# Reshaping a nanobody against ErpA, swap by swap

The starting design was a 125-residue nanobody that found no dependable position on its target, the iron-sulfur cluster insertion protein ErpA from *Francisella tularensis* subsp. *tularensis*.

Target sequence: MSEVVQSVDPINFTEAASLKVKELIEEEGDNSLSLRVYITGGGCSGFQYAFAFDNEVKEDDMVITKNGVRLLVDSMSFQYLVGADVDYKDDVEGAYFVIRNPNAKTTCGCGSSFSV

Starting nanobody: QVQLQESGGGLVQAGGSLRLSCTTSGFSLSLQALSWFRQAPGEEREFVGAIDTLINRIDYADSVKGRFTISRDNAKNTFYLQMNSLKTEDTAVYYCAASRIHPEYESRTEEYDYWGQGTQVTVSS

Modelled complex:
């Protein structure tokens, strides 16, 4: 347990989320699929999170593997997601993927926006 | 190959209700959005509403907000449009559509990869 150069996973792909992605990919029957998380325009501070299943991996994607499945984040979106959790909720309000981003303390109603 | 099939259209009096169904076969969980559009005679297809398949988000066109409700039955691979308080202006062919990538703009028909055949809804006065 010696000193480390840096953080191992810049985005926390949680156990719950990775197992759900695995279940969905197995149900689909296409192991080439990965879960992509990306940022889209919109909102008063500019950002919304979106998810997609994608069978392409780009040269500049951040790839995080957990439980045999991949989370992809493009280089543009990555800077807004460092330190975030990609999680899955299944409770009385519904079953869905969710992003929790500690860097998104600016509250413009969009969740995660910063001004420099 | 993904196939979409609408059902439940018909003739109904103004103020009435109707429920449309869209059943997906050959369904892929990689579909990111499911939507309803409608087309009245002589008009372009008009967005009615959409549901994102991965997050808990449903959006409606202003003209139907409060009167129409979208829902899903995941066990049946079926998604619904419940139409209440129908008006003669709601007369149209209703289409379900699906996209493999989340649409940048939900009301843009070019963003949708798969389309059903359409079901006629006629609202009489």
């Amino acid at each position: 347990m010696s000193e480390v150069v840096q953080s191992v996973d810049p985005i926390n792909f949680t156990e719950a989320a990775s197992l759900k992605v695995k279940e969905l990919i197995e149900e689909e029957g296409d192991n080439s699929l990965s879960l992509r998380v990306y940022i889209t325009g919109g909102g008063c501070s500019g950002f919304q999170y979106a998810f997609a299943f994608d069978n392409e991996v780009k040269e500049d994607d951040m790839v995080i593997t957990k439980n045999g499945v991949r989370l992809l984040v493009d280089s543009m979106s990555f800077q807004y997601l460092v330190g975030a959790d990609v999680d899955y909720k299944d409770d009385v309000e519904g079953a869905y993927f969710v992003i929790r981003n500690p860097n998104a303390k600016t509250t413009c109603g969009c969740g995660s926006s910063f001004s420099v | 190959q993904v196939q979409l099939q609408e059902s439940g259209g018909g003739l109904v009096q103004a103020g009435g209700s109707l429920r449309l169904s869209c059943t997906t076969s050959g369904f892929s969980l990689s579909l990111q959005a499911l939507s309803w559009f409608r087309q009245a005679p002589g008009e372009e297809r008009e967005f009615v509403g959409a549901i994102d398949t991965l997050i808990n988000r449903i959006d409606y066109a202003d003209s139907v907000k409060g009167r129409f409700t979208i829902s899903r039955d995941n066990a049946k691979n079926t998604f619904y449009l419940q139409m209440n308080s129908l008006k003669t202006e709601d007369t149209a062919v209703y289409y379900c559509a699906a996209s493999r990538i989340h649409p940048e703009y939900e009301s843009r028909t070019e963003e949708y990869d798969y389309w059903g055949q359409g079901t006629q809804v006629t609202v009489s006065s």

Residues are numbered sequentially along each chain, not by an antibody scheme. In each trial, a script made swaps in the binding loops (CDR1, CDR2 and CDR3) of the best design so far, the incumbent. Every structure, gain, loss and tie here was estimated by computation rather than measured.

## Trial 1: S30->I, Q32->Y, N56->W

With S30->I and Q32->Y in CDR1 and N56->W in CDR2, the nanobody scored as poorly as the start. Bulky hydrophobic and aromatic side chains can anchor an interface, but these produced no settled pose.

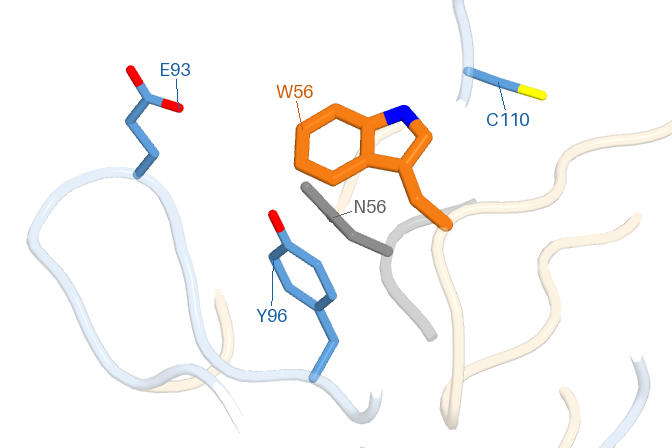
N56->W near ErpA's E93, Y96 and C110, with the old side chain gray, the new one orange and target residues blue. Only one of the repeated predictions is pictured each time, with dashes for its possible hydrogen bonds; the text counts only contacts that most of the models share.

## Trial 2: L54->I

L54->I in CDR2 scored no better than the incumbent. Moving the side chain's branch closer to the backbone left the nanobody's placement uncertain.

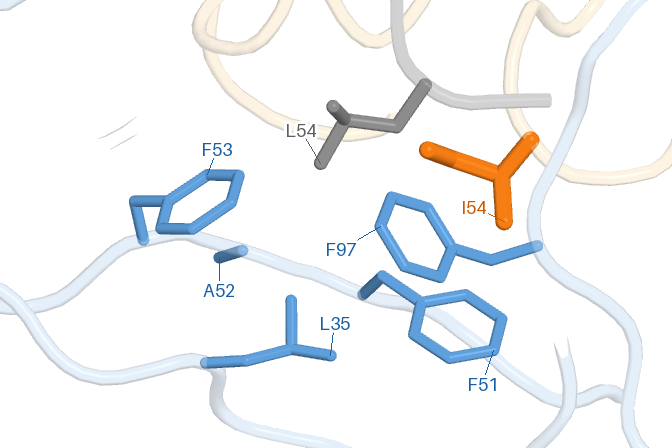
L54->I with ErpA's L35, F51, A52, F53 and F97.

## Trial 3: L29->N

The CDR1 swap L29->N scored level with the start. A polar amide replaced a greasy side chain, and neither version docked convincingly.

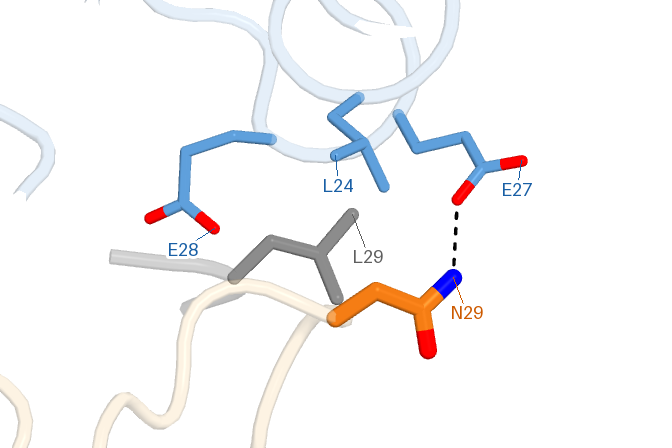
L29->N beside ErpA's L24, E27 and E28.

## Trial 4: S28->K

Predicted affinity stayed just as poor with S28->K in CDR1. A long, positively charged side chain here was not enough to define a pose.

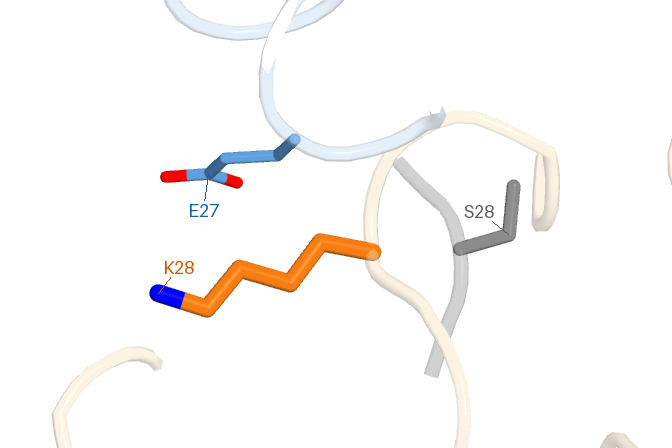
S28->K near ErpA's E27, with the old binder laid onto the new pose.

## Trial 5: I55->T, I101->S, H102->Q

Combining I55->T in CDR2 with I101->S and H102->Q in CDR3 also scored even with the start. The more polar loops yielded no trustworthy contacts.

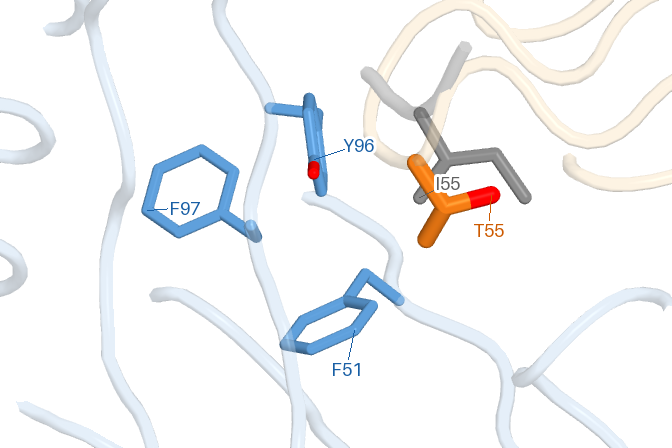
I55->T with ErpA's F51, Y96 and F97.

## Trial 6: S30->R

S30->R in CDR1 slightly increased predicted affinity and became the incumbent. The nanobody now had a credible pose, with R30 resting against ErpA's L33. Arginine offers a long hydrocarbon stem and a charged tip. Its reach may have mattered, since neither serine nor trial 1's isoleucine, tested alongside other swaps, had settled the pose.

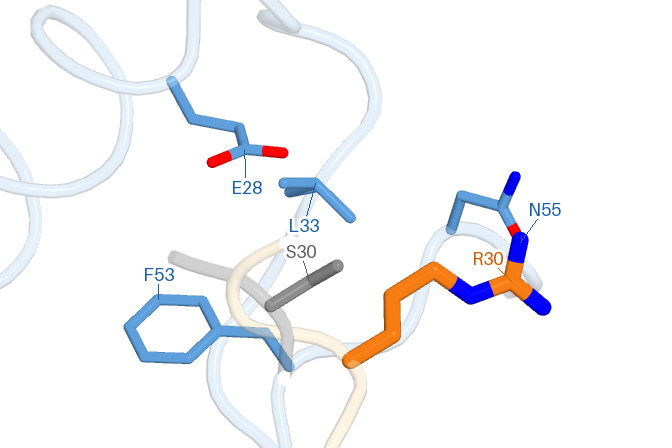
S30->R among ErpA's E28, L33, F53 and N55.

## Trial 7: Q32->E, N56->V

Together, Q32->E and N56->V scored below the incumbent. The nanobody's Q32 had lain against ErpA's strand residues F51 and A52, and its N56 against ErpA's Y96. Afterward, the pose became unreliable again. A charge beside that hydrophobic patch could have been costly, but the trial did not separate the two swaps.

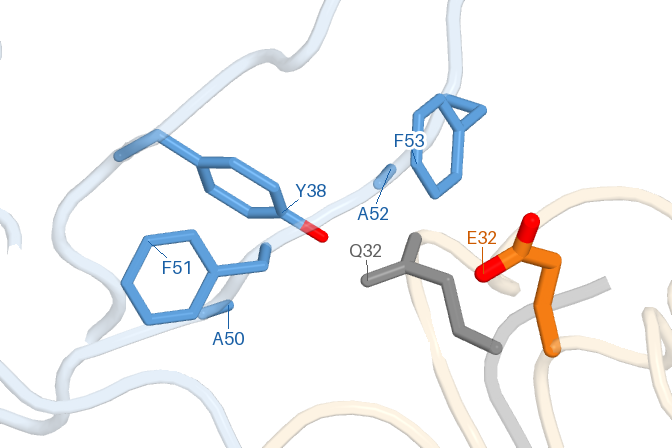
Q32->E with ErpA's Y38, A50, F51, A52 and F53.

## Trial 8: L54->K

L54->K was predicted to destabilize the complex. The leucine had nestled among ErpA's F51, F53 and F97, its backbone hydrogen-bonded to that of F97. With lysine, no dependable pose remained, probably because this phenylalanine cluster suits a nonpolar partner better than a charge that must shed its water.

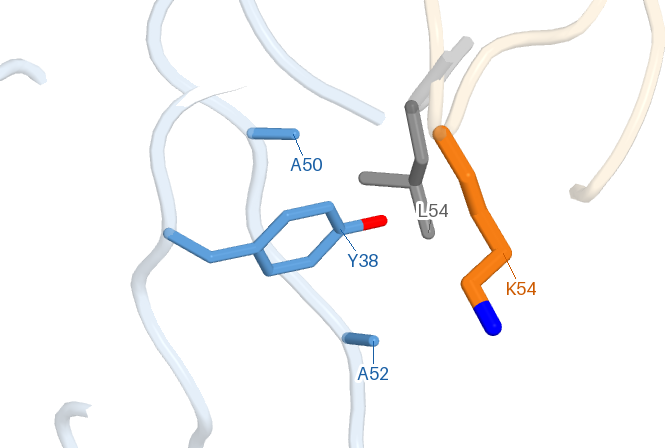
L54->K near ErpA's Y38, A50 and A52, with the old binder laid onto the new pose.

## Trial 9: L29->I, Q32->N, I101->V

Predicted affinity increased with L29->I, Q32->N and I101->V, and all three were carried forward. In CDR1, I29 kept leucine's contacts with ErpA's L24, E28 and F53 and added L33. The shorter N32 retained ErpA's A52 but let go of F51. In CDR3, V101 gave up isoleucine's contact with ErpA's Y38. A better hydrophobic fit at position 29 may have outweighed those losses, though no swap was tested alone.

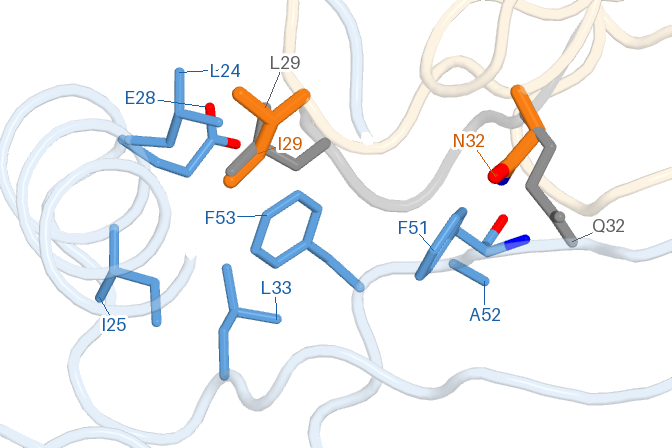
L29->I and Q32->N with ErpA's L24, I25, E28, L33, F51, A52 and F53.

## Trial 10: T53->V, S99->G

T53->V in CDR2 and S99->G in CDR3 scored far above the incumbent, and this design took its place. Neither old residue had held a steady contact. V53 only grazed ErpA's A95 and Y96, while G99 still had no lasting partner.

More changed elsewhere. The nanobody's I29 reached ErpA's I25, R100 hydrogen-bonded to the backbone of ErpA's F53, and P103 met ErpA's T40. Meanwhile, the nanobody's N32, R57 and H102 lost their packing against ErpA's A52, Q48 and A50, respectively. Removing two hydroxyls and adding glycine's flexibility may have let the loops settle differently, but the credit belongs to the pair.

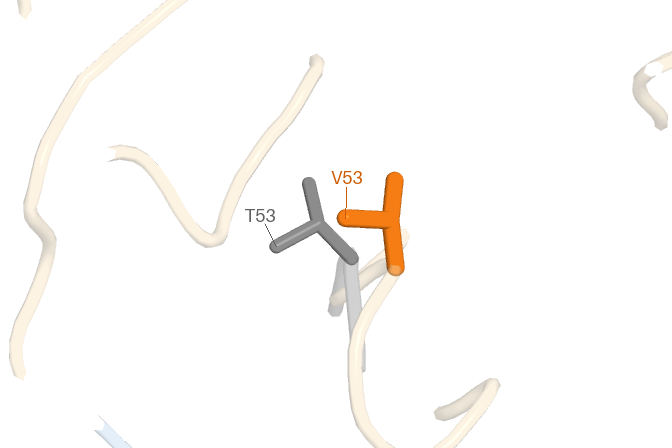
T53->V, with no target residue close enough to be drawn.

## Trial 11: S107->Y, T109->P

The CDR3 swaps S107->Y and T109->P decreased predicted affinity. Neither position consistently touched the target, before or after. Yet ErpA's T40 lost its packing with the nanobody's H102 and P103 and its hydrogen bond with E104. New packing by the nanobody's R30, R57 and E104 evidently did not compensate. A bulky ring and a rigid proline may have shifted CDR3 from a distance.

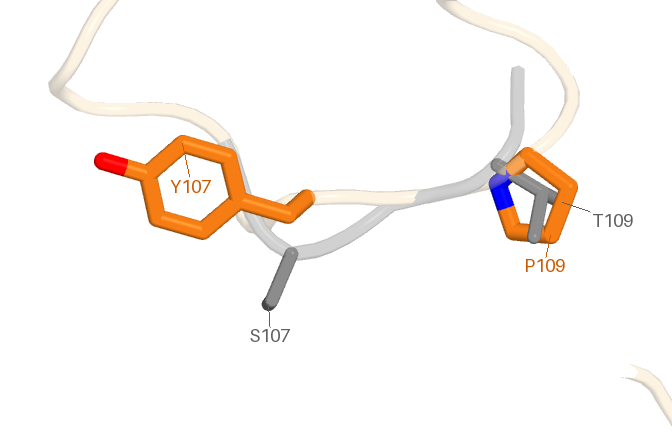
S107->Y and T109->P, with no target residue near enough to show.

## Trial 12: N56->V

On its own, N56->V scored below the incumbent. Valine leaned on ErpA's Y96 as asparagine had, and the nanobody's R30 regained contact with ErpA's L33. These contacts do not explain the decline.

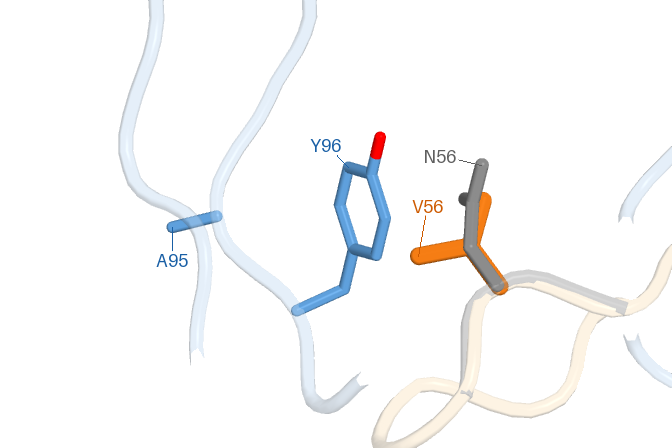
N56->V beside ErpA's A95 and Y96.

## Trial 13: N32->I, N56->F, E104->S

N32->I, N56->F and E104->S were predicted to destabilize the complex severely. Position 32 still only brushed ErpA's F51, and position 56 still met ErpA's Y96. In CDR3, however, E104 had hydrogen-bonded to ErpA's T40 and the backbone of G41, and the much shorter serine held on to neither.

The nanobody's I29 also lost ErpA's I25, and R57 lost its hydrogen bond to ErpA's Q48, although H102 gained one there. Removing glutamate's hydrogen bonds is a plausible cause, but the other swaps may have contributed.

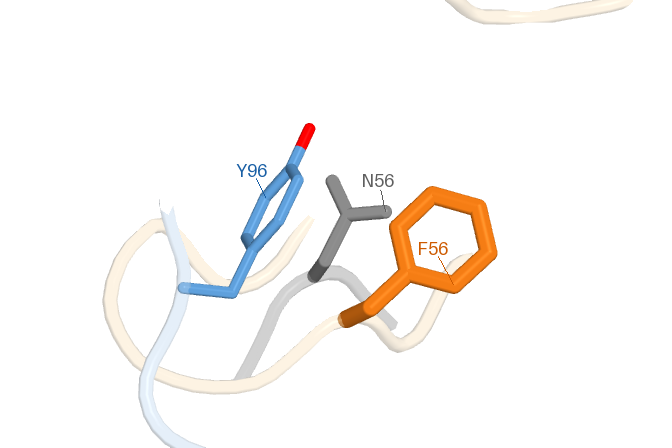
N56->F next to ErpA's Y96.

## Trial 14: L31->V

L31->V in CDR1 left predicted affinity about the same and was not kept. Neither side chain engaged the target steadily. Extra packing by the nanobody's R30 and E104, against ErpA's L33 and T40, brought no clear benefit.

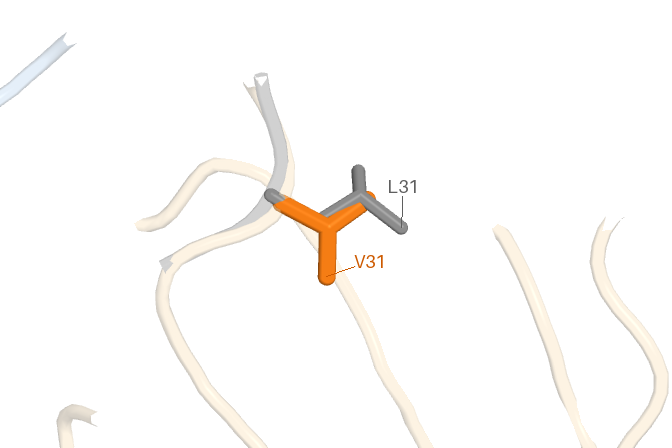
L31->V, with no target residue within drawing range.

## The resulting design

The best design came from trial 10 and scored far above the start, with a confidently modelled interface. It carried L29->I, S30->R, Q32->N, T53->V, S99->G and I101->V.

Final nanobody: QVQLQESGGGLVQAGGSLRLSCTTSGFSIRLNALSWFRQAPGEEREFVGAIDVLINRIDYADSVKGRFTISRDNAKNTFYLQMNSLKTEDTAVYYCAAGRVHPEYESRTEEYDYWGQGTQVTVSS

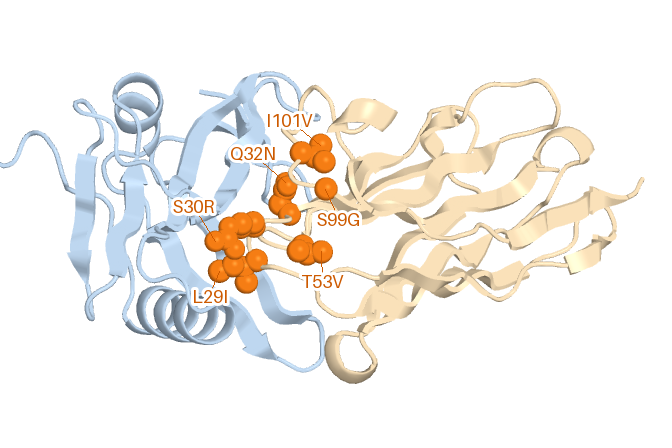
The whole final complex, with ErpA pale blue, the nanobody pale orange and side chains that differ from the start as orange spheres.

## What ErpA wants from a binder

The predictions favored hydrophobic anchors bordered by polar contacts. In CDR1, that meant a branched, nonpolar I29 against ErpA's helical L24, I25 and E28, plus L33 and F53. Beside it, the hydroxyl-bearing S28 hydrogen-bonded to ErpA's E28, and the positive R30 formed a salt bridge with ErpA's D30.

In CDR2, aliphatic L54 and I55 covered the target's aromatic strand residues Y49, F51, F53 and F97. Asparagine at position 56 outscored valine against ErpA's Y96, and R57 supplied hydrogen bonds to ErpA's Q48 and the Y49 backbone.

In CDR3, R100 bonded to the target's F53 backbone, while the rings of H102 and P103 covered ErpA's Y38, T40 and A50. E104, a long hydrogen-bond acceptor, reached ErpA's T40 and G41. The nanobody's V53 and G99 were favored as a pair despite little direct contact.

The predictions argued against lysine at nanobody position 54 and valine at 56. Less firmly, because the swaps came in groups, they also disfavored a negative charge at 32, shortening E104, and adding bulk and rigidity at 107 and 109.